# Nanobody mutations against a bacterial PEGA domain-containing protein

The binder covered a patch of strands and loops, rich in proline and glutamate, on a bacterial PEGA domain-containing protein. All structures and outcomes here were computed, and none was checked by experiment.

Target: MSYEYLVVKFPQQRPVLLNGEPMGETNVKLELEGGSYEVTLGPPPDFKPEKHQIDLRHTAASRPLRIEFEVI

Starting nanobody: QVQLQESGGGLVQAGGSLRLSCKASGITIGPYLLTWYRQAPGKERELVALISKRGSSYTVDSVKGRFTISRDNVQNTVYLEMNNLKPEDTAVYYCNAFGYRGHEYYWGQGTQVTVSS

Computed backbone of the complex, before any changes:
Amino acid sequence: MSYEYLVVKFPQQRPVLLNGEPMGETNVKLELEGGSYEVTLGPPPDFKPEKHQIDLRHTAASRPLRIEFEVI
Amino acid sequence: QVQLQESGGGLVQAGGSLRLSCKASGITIGPYLLTWYRQAPGKERELVALISKRGSSYTVDSVKGRFTISRDNVQNTVYLEMNNLKPEDTAVYYCNAFGYRGHEYYWGQGTQVTVSS
């Protein structure tokens, strides 16, 4: 079993929800099983986009997938 | 009409414990992300804890190990167990329900927690 790596960028520390489940925090490298994820942040809903749909594959600890939420 | 009603707040000595409840009506809480926030005088409202519809929880570092969020979908209620309370925990505590799919976002009216030294 191999892990994949994700960094979710946001100006503030916020819980990261993957398919509705709290799995980490913003701005920290997350170690996850590969696959499809719907990525959102914990409330308040002051961020855009409302979600990121990703397919987490072919990453490495030195080369995480990076996605970003912006403040509205 | 959707209503979230917090209860269980009050005055407590430092080191003490309280259990907050948030009873929902007008919705069933099952599909909702449930959250406790707090707001101290002169400060912004801040996240304290959340619990997913599947029961996975997150708590902020300042209360980790002291506060526990839980949900009872049969009683339509979310709880915050607060232990080893400190004066800096003094705030109005609000529960919140967020409907991820429908973008529903409901607030309770709040319950005051005051921790004396």

Numbering is sequential along each chain, not an antibody scheme. Target residues are labelled as such, and all others are the binder's. Each mutant was built from and compared with the reference, the best design so far.

## R54K and Y58M

In CDR2, Arg54 lay against target Glu21, while Tyr58 touched target Pro15 and Pro22 and hydrogen-bonded to target Glu25. Introducing R54K and Y58M decreased predicted affinity. Lys54 and Met58 preserved the contacts except those with target Glu25, suggesting that losing the tyrosine's hydrogen bond mattered.

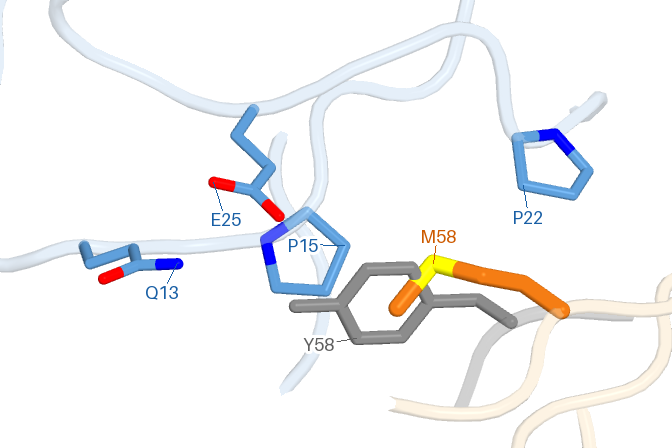
Y58M with the old side chain in gray, the new in orange, and target Gln13, Pro15, Pro22 and Glu25 in blue. Here and below, any dashes link polar atoms that lie close in one sampled model; the text counts only contacts that most of the models share.

## Y58W and F98Y

Tyr58 spanned target Pro15, Pro22 and Glu25, whereas Phe98 in CDR3 had no stable partner. Under Y58W and F98Y, modelled affinity went up, and this mutant became the reference. Trp58 retained target Pro15 and the bond to target Glu25, and Tyr98 reached target Pro43 and Pro45. Aromatic rings pair well with proline, so either mutation could have helped.

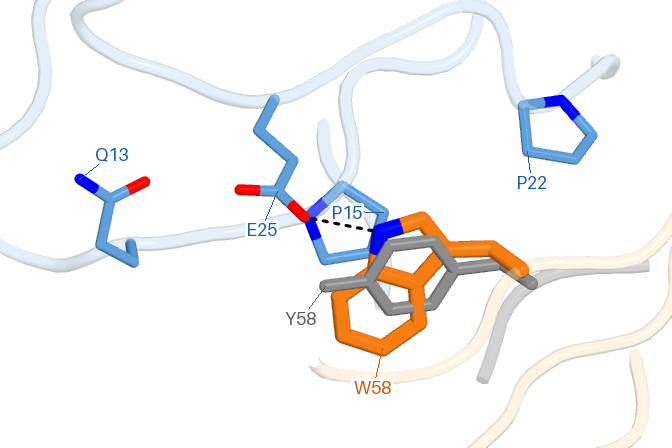
Y58W beside target Gln13, Pro15, Pro22 and Glu25.

## S52Y and W58A

Ser52 in CDR2 hydrogen-bonded to target Glu21, and Trp58 engaged target Pro15 and Glu25. Note: S52Y with W58A was expected to weaken the complex greatly. No reliable binding arrangement emerged. Crowding at 52 and loss of the indole at 58 were both plausible causes.

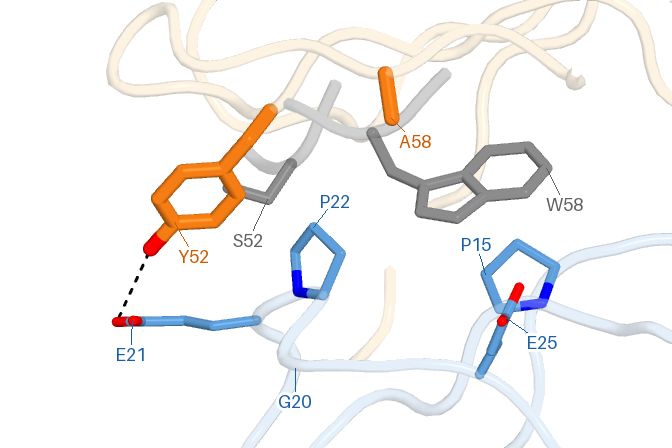
S52Y and W58A with target Pro15, Glu21, Pro22 and Glu25.

## R54N and Y105V

Arg54 formed a salt bridge with target Glu21, and Tyr105 in CDR3 rested on target Pro45. Introducing R54N and Y105V lowered computed affinity. Asn54 hydrogen-bonded to target Glu21, Val105 made no lasting contact, and Tyr100 lost its packing against target Thr40. A neutral amide may have been a poor substitute for a charge pair.

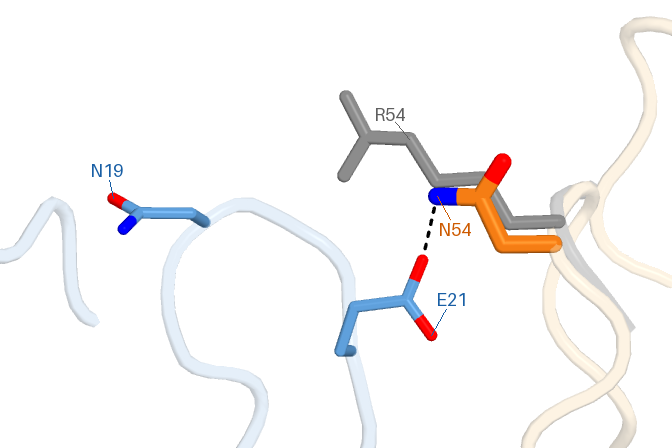
R54N near target Asn19 and Glu21.

## R54T and Y105A

Arg54, paired with target Glu21, and Tyr105, against target Pro45, were replaced again. Introducing R54T and Y105A decreased predicted affinity. Thr54 hydrogen-bonded to the glutamate, Ala105 found no partner, and Tyr100 again lost packing against target Thr40. This too suggested that a neutral hydrogen bond could not replace arginine.

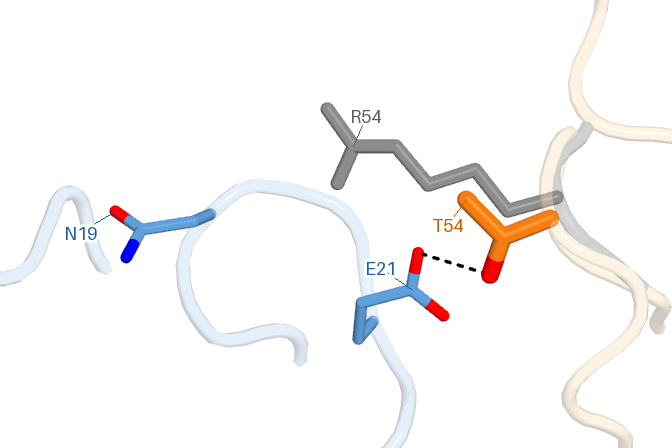
R54T near target Asn19 and Glu21.

## L33I and Y100R

Leu33 in CDR1 touched target Pro43, and Tyr100 in CDR3 hydrogen-bonded to target Thr40. Under L33I and Y100R, modelled affinity held roughly steady, and the reference stayed. Ile33 only grazed target Leu17 and Arg100 had no consistent contact, so the old interactions seemed dispensable.

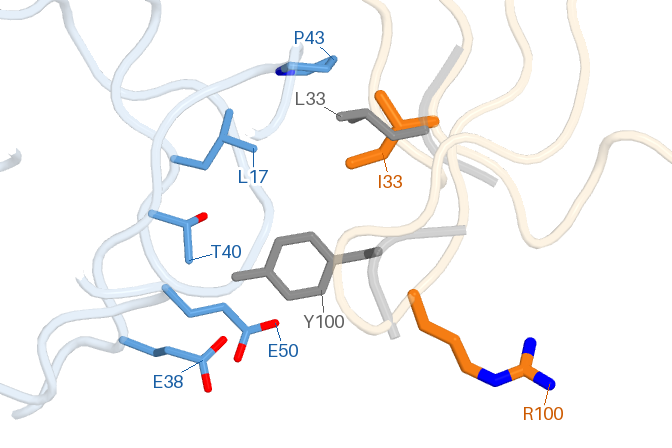
L33I and Y100R with target Leu17, Glu38, Thr40 and Pro43.

## L50F and R54N

Leu50 in CDR2 sat against target Leu17 and Pro22, and Arg54 paired with target Glu21. Note: L50F with R54N was expected to weaken the complex greatly. Phe50 additionally reached target Pro15, Gly42 and Pro43, but Asn54 traded the salt bridge for a hydrogen bond, and Trp58 lost its bond to target Glu25. The larger ring may have pushed neighbouring contacts out of position.

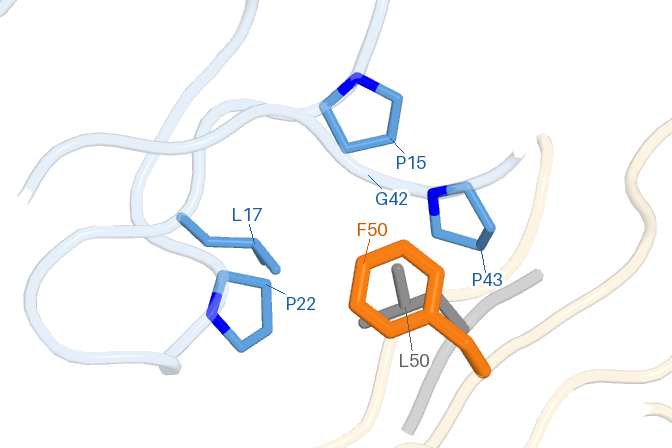
L50F among target Pro15, Leu17, Pro22, Gly42 and Pro43.

## H103Y and Y105V

His103 in CDR3 hydrogen-bonded to target Glu50, and Tyr105 touched target Pro45. Introducing H103Y and Y105V kept predicted affinity about level, and neither was retained. Both positions lost their contacts at little apparent cost, which pointed to position 54 as the likelier problem when Y105V accompanied R54N.

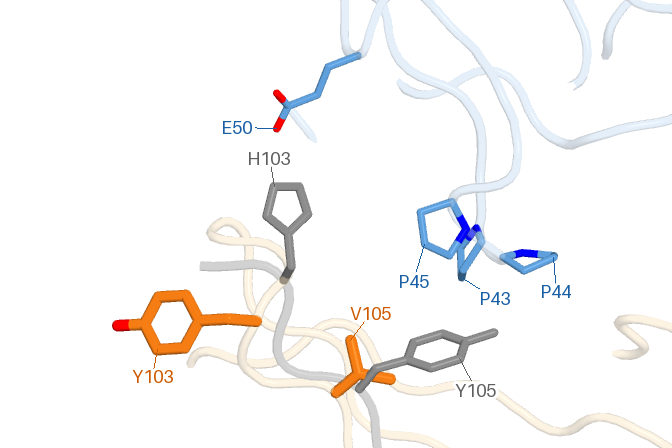
H103Y and Y105V with target Pro43, Pro44, Pro45 and Glu50.

## S52R and Y105I

Ser52 bonded to target Glu21, while Tyr105 leaned on target Pro45. Introducing S52R and Y105I sharply decreased computed affinity. The binder could not be placed with confidence. Since position 105 had tolerated valine, arginine was probably too large for position 52, despite its complementary charge.

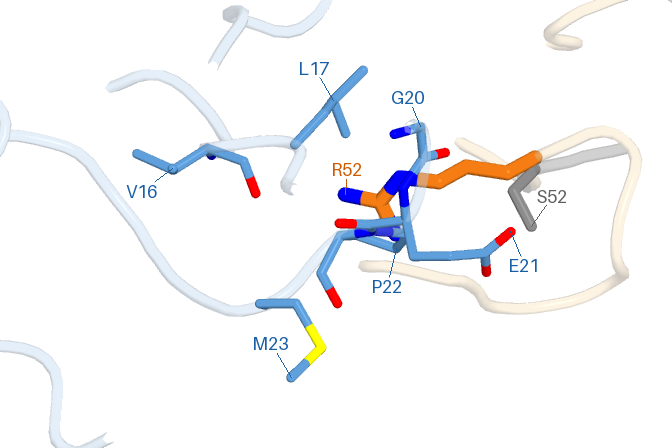
S52R, laid onto the reference pose, near target Gly20, Glu21 and Pro22.

## T35V and S56R

Thr35 in CDR1 touched target Pro43, while Ser56 in CDR2 bonded to target Glu21 and touched target Pro22. Under T35V and S56R, predicted affinity went up, giving a new reference. Val35 kept the proline contact. Arg56 stretched along target Glu21, Pro22 and Met23, hydrogen-bonding to that proline's backbone, and Leu50 shifted from target Leu17 to target Pro15. Arginine's reach, valine's nonpolar surface or both may have contributed.

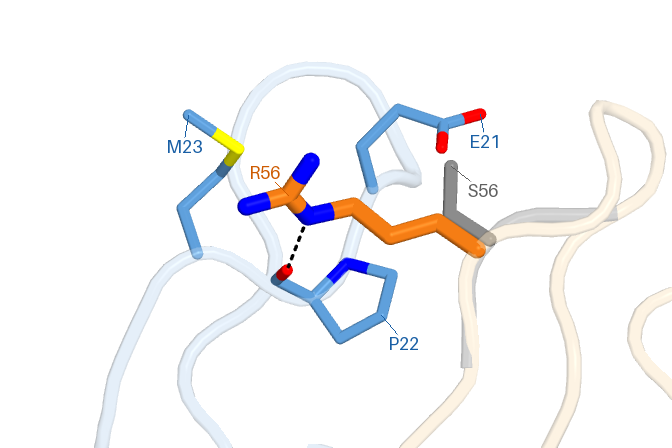
S56R beside target Glu21, Pro22 and Met23.

## R54N and W58F

Arg54 lay against target Glu21, while Trp58 covered target Pro15 and Pro22 and bonded to target Glu25. Note: R54N with W58F was expected to weaken the complex. Asn54 gained a hydrogen bond to target Glu21, and Phe58 touched target Pro15 and Glu25 without one. Losing either the charge at 54 or the donor at 58 could explain this.

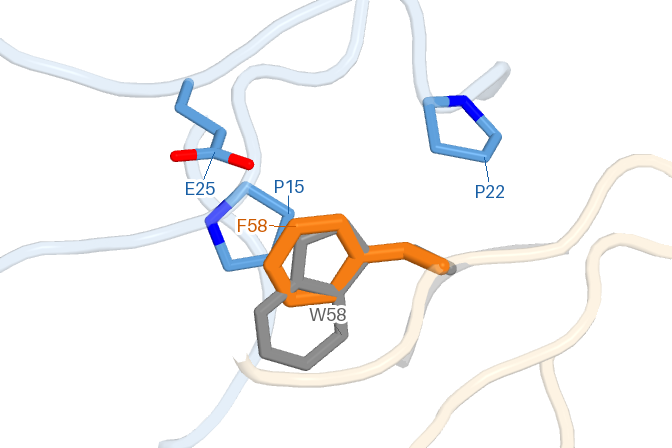
W58F beside target Pro15, Pro22 and Glu25.

## R56L and Y98D

Arg56 ran along target Glu21 to Met23, and Tyr98 covered target Pro43 and Pro45. Introducing R56L and Y98D kept modelled affinity about the same, so the reference stood. Leu56 touched only target Pro22, and Asp98 scarcely reached target Pro43. The contacts did not explain why these losses were tolerated.

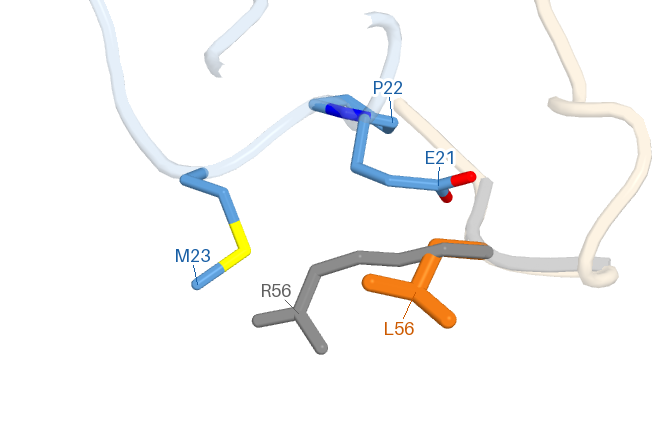
R56L beside target Glu21, Pro22 and Met23.

## R54V and R56F

Arg54 and Arg56 both touched target Glu21, with Arg56 also bonded to the backbone of target Pro22. Introducing R54V and R56F greatly decreased predicted affinity. Their packing survived and Lys64 gained a salt bridge to target Glu25, but the backbone bond vanished. Surrounding a glutamate with nonpolar groups in place of positive charges was probably costly.

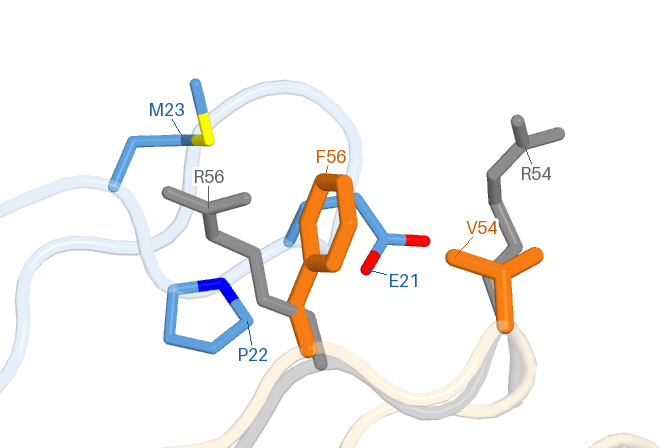
R54V and R56F with target Glu21, Pro22 and Met23.

## S52D and R56S

Ser52 bonded to target Glu21, and Arg56 followed the same strand. Under S52D and R56S, computed affinity went down steeply. The prediction gave no dependable pose. Aspartate may have repelled the glutamate just as a nearby positive charge was removed.

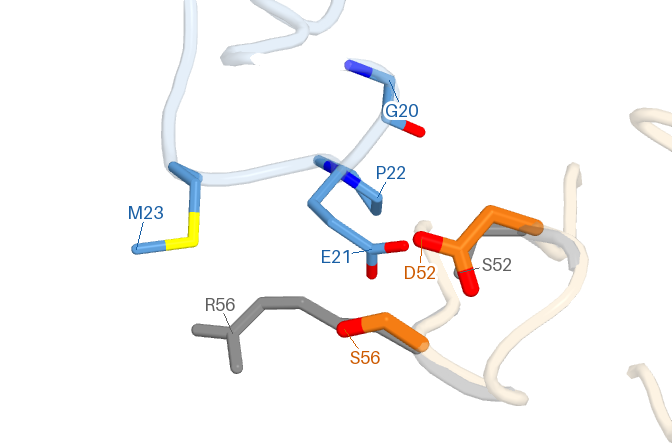
S52D and R56S, laid onto the reference pose, with target Gly20 to Met23.

## R56W and W58F

Arg56 hydrogen-bonded to the backbone of target Pro22, and Trp58 to target Glu25. Note: R56W with W58F was expected to weaken the complex severely. Trp56 touched only target Pro22, and Phe58 only target Glu25. The lost bonds and packing apparently outweighed gains elsewhere, including a bond from Tyr37 to the backbone of target Pro43.

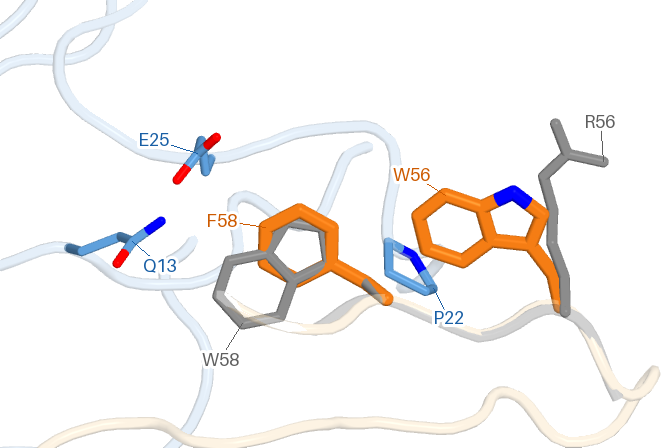
R56W and W58F, with the old binder laid onto the new pose, near target Gln13, Pro22 and Glu25.

## L33I and R56F

Leu33 rested on target Pro43, and Arg56 on target Glu21 to Met23. Introducing L33I and R56F lowered predicted affinity. Ile33 brushed target Leu17 and Gly20, while Phe56 kept only target Pro22. The earlier tolerance of L33I made phenylalanine the likelier cause, perhaps through its bulk, since leucine had been accepted at 56.

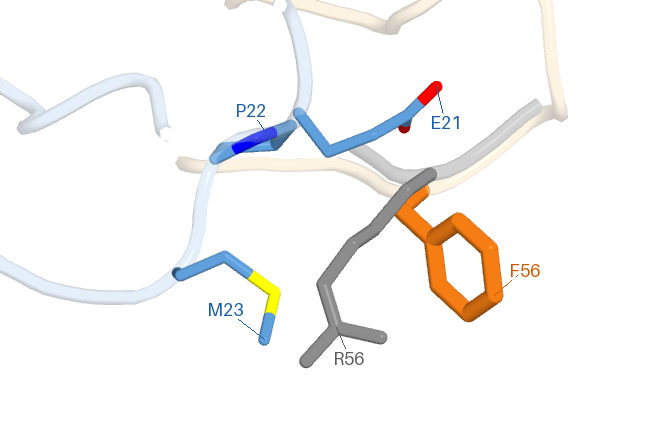
R56F beside target Glu21, Pro22 and Met23.

## Y100R and Y105D

Tyr100 had no stable contact in this reference, and Tyr105 touched target Pro45. Introducing Y100R and Y105D increased modelled affinity, and the mutant became the reference. Neither new residue consistently touched the target, so direct contacts did not explain the gain. A change in CDR3 shape was one possibility.

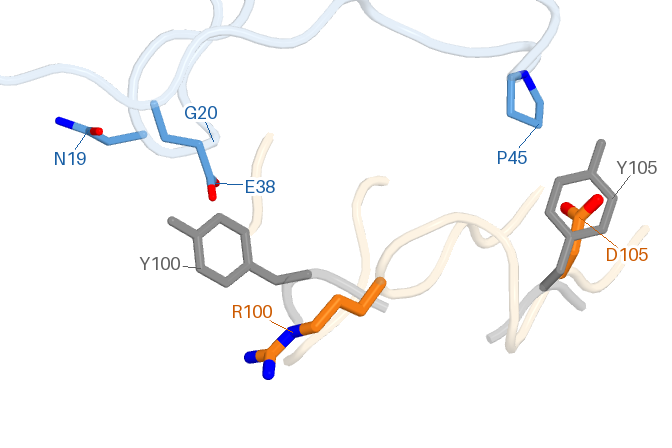
Y100R and Y105D with target Asn19, Gly20, Glu38 and Pro45.

## S52T and W58Y

Ser52 and Trp58 hydrogen-bonded to target Glu21 and Glu25, respectively. Under S52T and W58Y, predicted affinity went down sharply. Both bonds persisted and Arg54 gained a salt bridge to target Glu21. However, Leu50 left target Pro22, and Arg56 lost its backbone bond and its contact with target Met23. Threonine's extra methyl may have displaced CDR2, though the return to tyrosine could also have contributed.

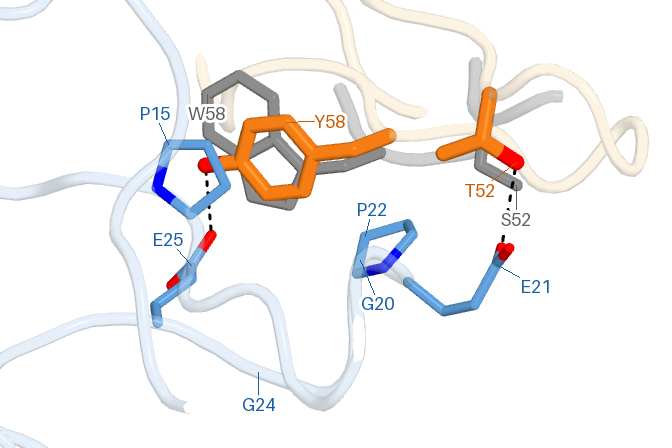
S52T and W58Y with target Pro15, Glu21, Pro22 and Glu25.

## T35V, S56R, Y58W, F98Y, Y100R and Y105D together

The best design carried these six mutations. Its interface was confidently modelled, and it was predicted to bind far better than the start.

Final nanobody: QVQLQESGGGLVQAGGSLRLSCKASGITIGPYLLVWYRQAPGKERELVALISKRGRSWTVDSVKGRFTISRDNVQNTVYLEMNNLKPEDTAVYYCNAYGRRGHEDYWGQGTQVTVSS

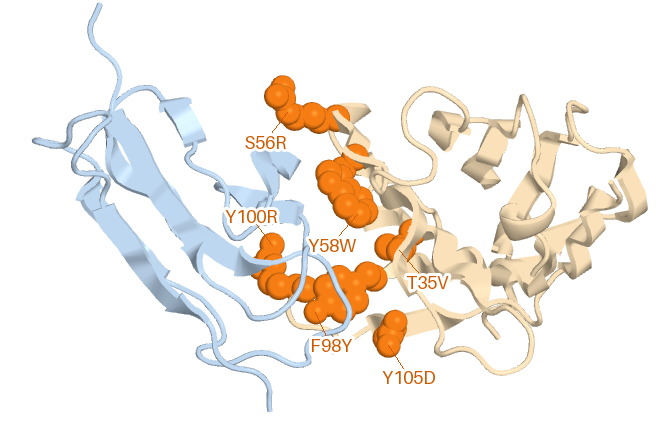
The final complex, with the target pale blue, the binder pale orange and side chains that differ from the start as orange spheres.

The predictions favored a closely fitted CDR2 along target Glu21 to Glu25. That meant a small serine at 52 bonding to target Glu21, arginine at 54 beside it, leucine at 50 against target Pro15 and Pro22, and an aromatic hydrogen-bond donor, here tryptophan, at 58 for target Glu25. Arginine at 56 reached the target backbone, although leucine was tolerated alongside Y98D.

Leu33, Val35, Tyr37 and Tyr98 supplied nonpolar and aromatic surfaces for target Pro43 to Pro45, with positions 33 and 98 appearing forgiving. Lys64 and Arg101, never varied, formed salt bridges with target Glu25 and Glu50, respectively.

The predictions disfavored replacing Ser52 or Arg54, placing aromatic bulk at 50 or 56, and removing the donor at 58. Because mutations always came in pairs, each of these preferences remained an inference.